A binder that settles on an exposed β-sheet has to satisfy a mixed surface, where aromatic and aliphatic side chains lie among charged ones and backbone groups offer hydrogen bonds. Each polar group it covers gives up water and needs a partner in return. The site on the target studied here, a bacterial ASCH domain-containing protein, posed this problem to a 73-residue minibinder, which met it with two helices and the loop between them. Nothing was measured experimentally: the structures and binding effects were all computational predictions.

Target sequence: MYALNFYTDLYGDVLRNNRKTVTIRMGDKSDKYQTGMVVWVTIGPRFGRRQKLYSAILDRVEVKTIAELSPRDIERENPEFRTQDDVINVLSRIYGDLITPDHRVTVIYFSRIDE

Starting binder: SRRALARRTYRESKRILRRLDRVFEERGGGNPDADGEGPLTPFEARLHRRAGRLEQFLRANYTPAEISRVARE

Folding the sequences together gives this model.
């Protein structure tokens, strides 16, 4: 897996201005994403043309429960977020499932590589 | 020298990233399937790992200001 894709409507501006440096994915994705990996950060629909914004390196990949998210994890996921409930709400919309604080997530910390 | 090593490493990293951008355009940029990217070729996989190692080396050995300086020239 060589790209982190994001929906344009939700994340375009915060990715471009480097305010979003964490992405939280449902489940254990540690077999796909590992520290030191270079990825393309892309925006676009799940099916259709995607646009590369920049290359990034994964600084850290952690598997933990939503209850274990720190305030900084939440802020870095989206600077408008304040609590775990904000994360639960957005993940529920993305995955279409009931999501609880006991669910496992993969927290991916990434930083832009200057080009 | 220390600065010269940073500059060479930075330039090599950017050369590899530009090469990988062509791979993205050929395979991933318009791919609609979330898991539709096939595996990299063995050569592309080596470039991908090398890009990661070079970037980690730069960040482990130089400050962001030093990296920005060599990025400008």
């Amino acid at each position: 897996m060589y790209a982190l894709n994001f929906y344009t409507d939700l994340y375009g501006d915060v990715l471009r201005n480097n305010r979003k440096t964490v992405t939280i994915r449902m489940g254990d994705k540690s077999d796909k994403y590992q520290t030191g990996m270079v990825v393309w950060v892309t925006i676009g629909p799940r099916f259709g043309r995607r646009q590369k914004l920049y290359s990034a390196i994964l600084d850290r990949v952690e598997v933990k429960t939503i209850a274990e998210l720190s305030p900084r994890d939440i802020e870095r996921e989206n600077p408008e977020f304040r609590t775990q409930d904000d994360v639960i709400n957005v993940l529920s919309r993305i995955y279409g499932d009931l999501i609880t604080p006991d669910h496992r997530v993969t927290v991916i910390y990434f930083s832009r590589i200057d080009e | 020298s220390r600065r010269a090593l940073a500059r060479r490493t930075y330039r090599e990293s950017k050369r590899i990233l530009r090469r990988l951008d062509r791979v993205f355009e050929e395979r991933g940029g318009g791919n609609p399937d979330a898991d539709g990217e096939g595996p990299l070729t063995p050569f592309e996989a080596r470039l991908h790992r090398r890009a990661g190692r070079l970037e980690q080396f730069l960040r482990a050995n130089y400050t962001p200001a030093e990296i920005s300086r060599v990025a400008r020239e």

Each mutant was made from the best design so far, called the incumbent, and compared with it.

## L40M

For L40M, predicted binding to the target showed no real change from the incumbent. L40, in the binder's loop, lay against target Y2, and methionine kept that contact while reaching target M1. Elsewhere, binder L20 met target W40, and binder D35 gained a salt bridge to target R25 and a backbone hydrogen bond to target Y33. The added contacts brought no evident benefit, and leucine stayed.

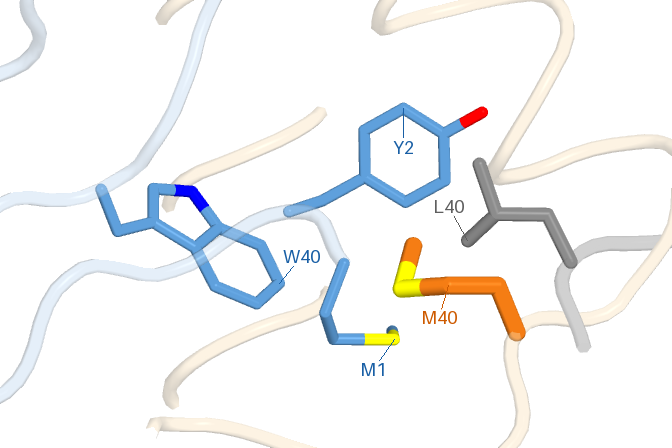
L40M near target M1, Y2 and W40, with the old side chain gray, the new one orange and target residues blue. In every panel, a dashed line is a polar contact in that particular model; the text follows the consensus of the predictions, so the two can differ.

## R59H

As for R59H, the binder ended up with weaker predicted binding. From helix 2, R59 had formed a salt bridge with target D59 and hydrogen bonds to target S111 and the backbone of R112. The mutant could not be placed reliably on the target. Histidine, shorter and mostly uncharged, probably could not replace the guanidinium group, and arginine was retained.

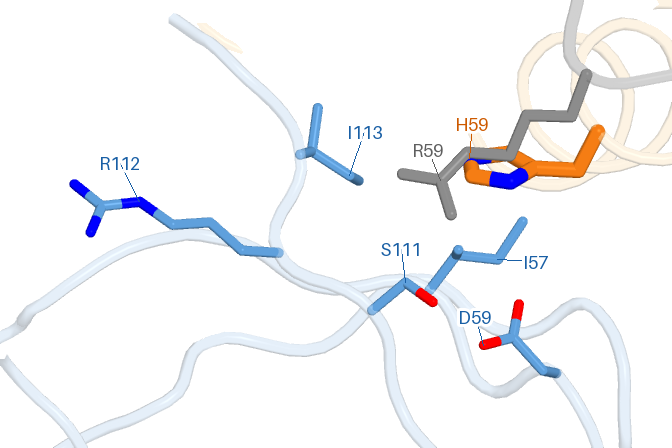
R59H beside target I57, D59, S111, R112 and I113.

## A51P

The essential point about A51P was that it greatly weakened the modelled interaction. A51, in the binder's helix 2, had rested against target V38, whereas the mutant yielded no dependable bound structure. Proline lacks the amide hydrogen that a helix uses, so a distorted helix was the likely cause. The substitution was dropped.

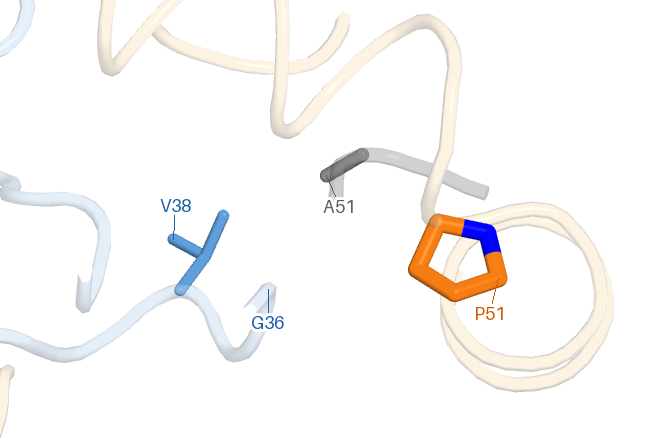
A51P laid onto the incumbent's pose, with target G36 and V38.

## L40N

If tested, L40N was expected to come out level with the incumbent. Asparagine gave up the binder loop's contact between L40 and target Y2 and found no lasting partner, while binder L20 gained a contact with target W40. The leucine's packing therefore seemed to contribute little. The starting design remained the incumbent.

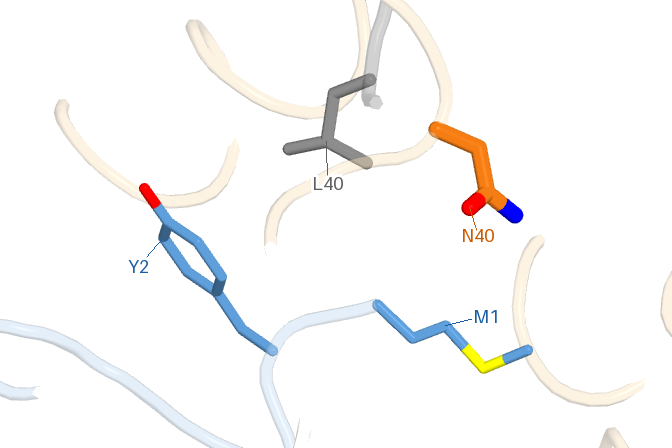
L40N beside target M1 and Y2.

## G29A

In this binder, G29A boosted predicted binding. The loop glycine had shared a main-chain hydrogen bond with target R50; alanine instead lay against target W40. Binder H48 also gained packing with target V38, while binder D35 lost its salt bridge to target K32. The new methyl group may have helped by covering part of the indole or by restricting a flexible loop. This mutant became the incumbent.

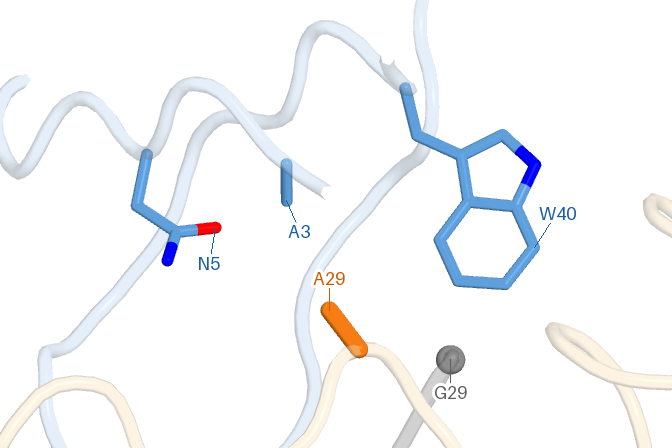
G29A with target A3, N5 and W40, the old binder laid onto the new pose.

## Y10M

On evaluation, the Y10M mutant was predicted to bind more weakly than the incumbent. Y10, in the binder's helix 1, had only grazed target D114 and E115, and methionine held no persistent contact. Binder E37 gained packing with target Y2, but binder K14 lost its hydrogen bond to the backbone of target D114. A nonpolar side chain may have suited this acidic end of the target less well. Tyrosine stayed.

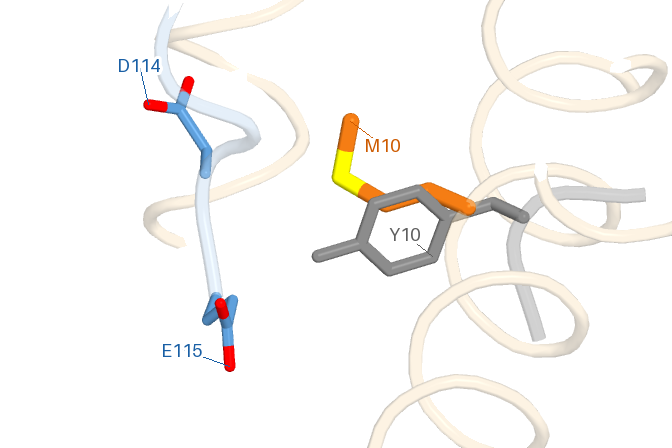
Y10M near target D114 and E115.

## R59N

For R59N, the computed result was a large regression from the incumbent. No credible pose emerged to replace the one in which binder R59 engaged target D59, S111 and R112. Asparagine can donate hydrogen bonds, but it is short and neutral, which suggested that polarity alone was insufficient here. The mutant was set aside.

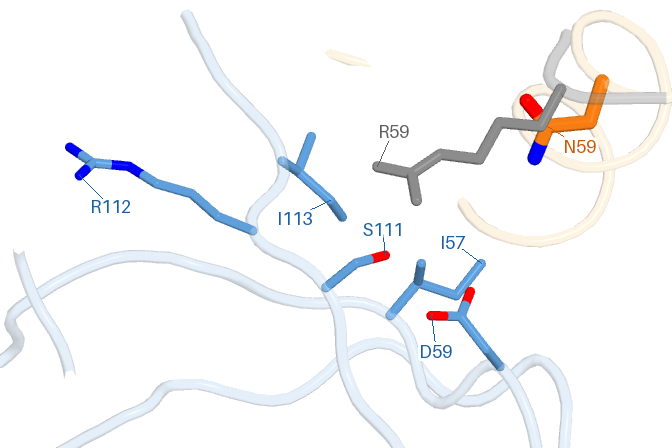
R59N laid onto the incumbent's pose, with target D59, S111 and R112.

## L40I

As for L40I, the binder ended up binding worse in the prediction. In the incumbent, loop residue L40 no longer touched the target consistently, whereas isoleucine reached target Y2. Binder L20 met target W40, and binder E37 packed and formed a salt bridge with target K32. Against this, binder K14 lost its hydrogen bond to target D114, and binder H48 its packing with target V38. The β-branched side chain may have shifted the loop at the helices' expense, and it was not kept.

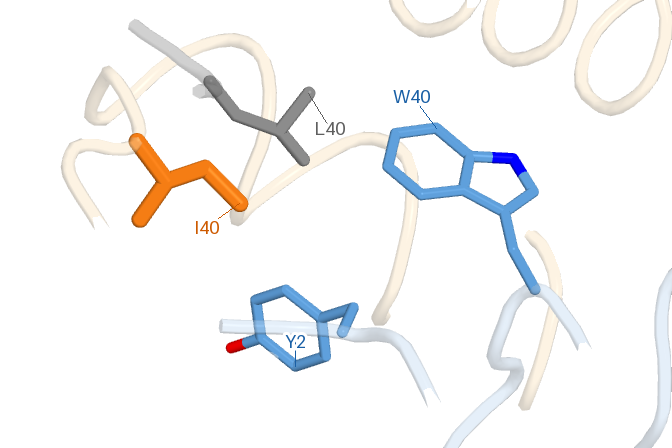
L40I with target Y2 and W40.

## R59T

The thing to note about R59T was that it severely weakened the predicted interaction. Arginine had tied the binder's helix 2 to target D59, S111 and R112; with threonine, the binder's placement became uncertain. Like histidine and asparagine, threonine presumably lacked the reach and charge for this polar cluster. The incumbent stood.

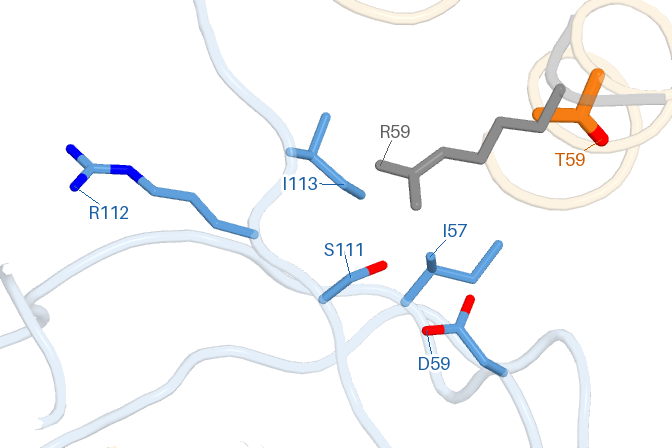
R59T laid onto the incumbent's pose, near target D59, S111 and R112.

## Q56F

Put to a test, Q56F was expected to finish about even with the incumbent. Q56, in the binder's helix 2, lay against target G36, while phenylalanine contacted target T35 and I57. Binder P32 also met target R50, and binder E37 gained a backbone hydrogen bond to target Y2. The ring seemed to be accommodated without net advantage, so glutamine remained.

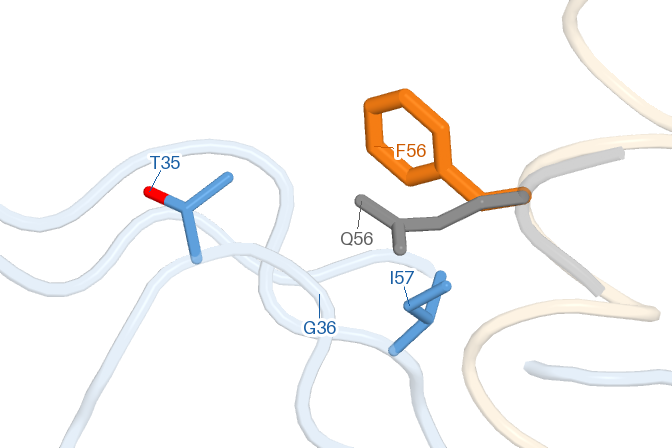
Q56F beside target T35, G36 and I57.

## D21E

In this binder, D21E reduced computed binding. D21, in helix 1, lay against target K52 and formed a salt bridge with it. Glutamate preserved these interactions and reached target W40, but brought its negative charge close to target E115, and binder F24 lost contact with target K52. Repulsion or disturbed packing could have explained the cost of the extra methylene. Aspartate was retained.

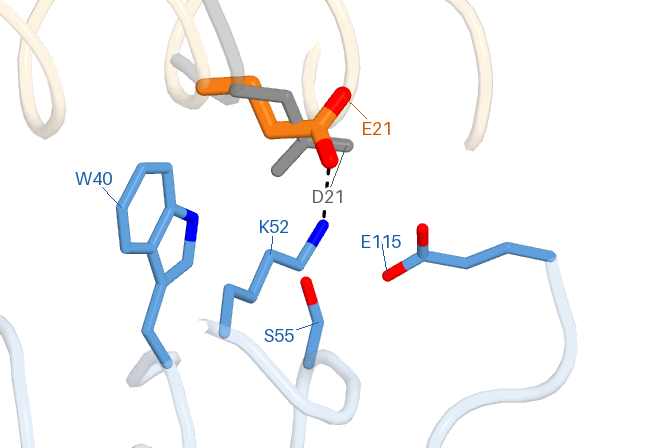
D21E among target W40, K52, S55 and E115.

## H48A

When evaluated, H48A was predicted to bind more strongly than the incumbent. H48, in the binder's helix 2, had leaned on target V38 and hydrogen-bonded to its backbone. Alanine touched target M1 instead, and binder E37 gained packing with target Y2. The imidazole may have cost more in crowding or desolvation than its hydrogen bond repaid. G29A/H48A became the incumbent.

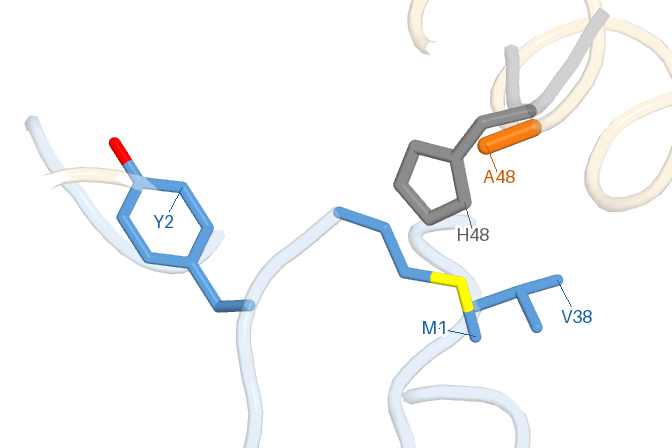
H48A with target M1, Y2 and V38.

## F24R

For F24R, predicted binding fell far below that of the incumbent. From the binder's helix 1, F24 had nestled among target W40, T42 and K52, and the mutant gave no trustworthy pose. An indole, a threonine methyl and a lysine's aliphatic stem make a good setting for a phenyl ring, and probably a poor one for a buried positive charge. Phenylalanine stayed.

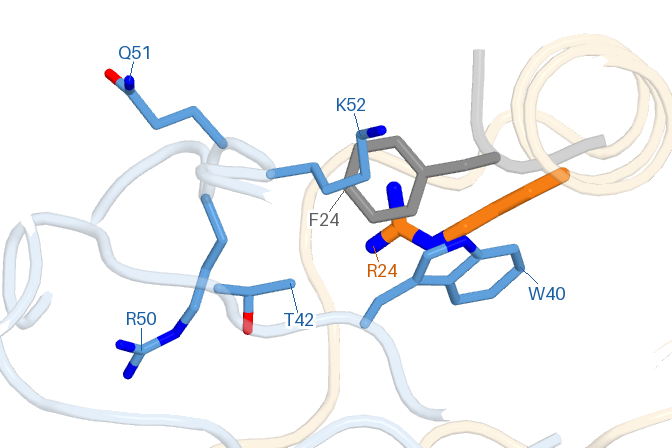
F24R laid onto the incumbent's pose, with target W40, T42, R50 and K52.

## G38V

As for G38V, the binder ended up with far better predicted binding. Its loop glycine had merely brushed target M1; valine formed a main-chain hydrogen bond with that residue and settled against target W40. Binder F24 gained contact with target R50, and binder E25 made a backbone hydrogen bond and a salt bridge with target R49. Binder P39, A48 and Q56 lost their packing with target W40, M1 and G36, respectively.

Valine favors an extended backbone, so it plausibly shaped the loop to pair with the target's first strand while also covering the indole. G29A/G38V/H48A became the incumbent.

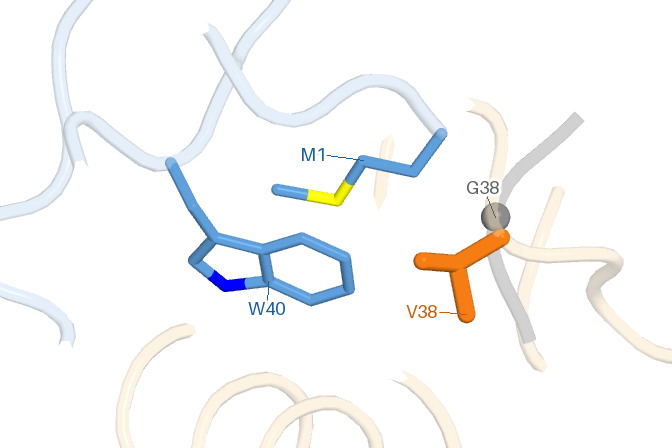
G38V beside target M1 and W40.

## A48M

The main point about A48M was that it weakened the modelled interaction. A48, in the binder's helix 2, made only glancing contact with target M1 and V38, whereas methionine pressed against target V38 and W40. Target R49 lost both its salt bridge with binder E25 and its packing with binder A29. As with histidine, bulk here may have hindered seating elsewhere. Alanine was kept.

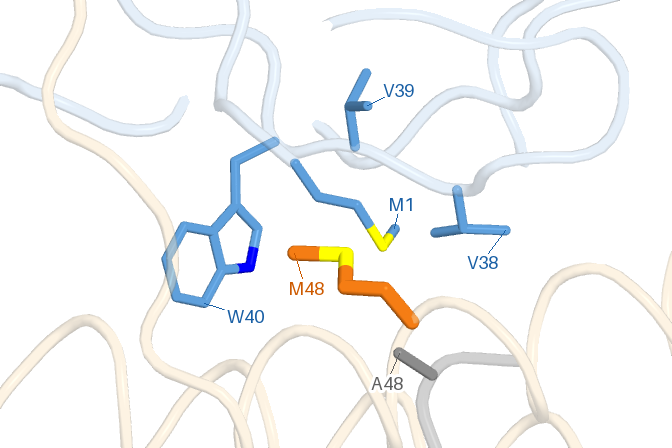
A48M with target M1, V38, V39 and W40.

## Y10Q

If tested, Y10Q was expected to come out level with the incumbent. In the binder's helix 1, tyrosine skimmed target D114 and E115, and glutamine only D114; binder E55 also lost contact with target I57. Taken with Y10M, this hinted that polarity mattered more than the ring, although the two mutants had different backgrounds. The incumbent was unchanged.

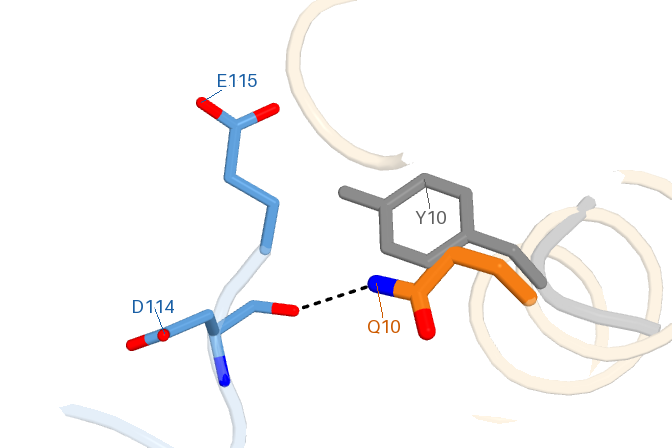
Y10Q near target D114 and E115.

## What the site favored

The best design overall was G29A/G38V/H48A, which had a confidently modelled interface and was predicted to bind far better than the start.

Final binder: SRRALARRTYRESKRILRRLDRVFEERGAGNPDADGEVPLTPFEARLARRAGRLEQFLRANYTPAEISRVARE

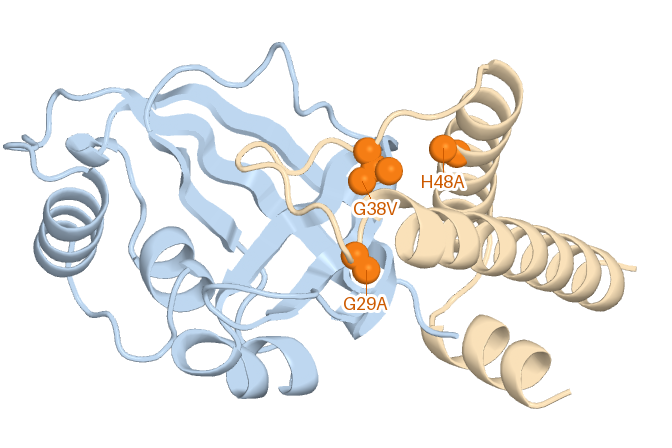
The whole final complex, with the target pale blue, the binder pale orange and side chains that differ from the start as orange spheres.

The predictions favored an anchor on each binder helix: an aromatic ring at position 24 against target W40, T42, R50 and K52, and a long, cationic arginine at 59 for target D59, S111 and R112. Around these, binder D21 and E25 paired with target K52 and R49, respectively, while binder L17, E55 and Q56 covered the patch formed by target I57 and I113.

In the binder's loop, the predictions preferred alanine at 29 and especially valine at 38 to glycine. In the final model these made main-chain hydrogen bonds to target R50 and M1, respectively, and the valine lay on target W40. Binder position 48 fared best when small and position 10 with a polar group, whereas extra contacts at 40 and 56 earned nothing. The changes to avoid in the binder, by these predictions, were proline at 51, short neutral residues at 59 and arginine at 24, followed by bulk at 48, a longer acid at 21, isoleucine at 40 and methionine at 10.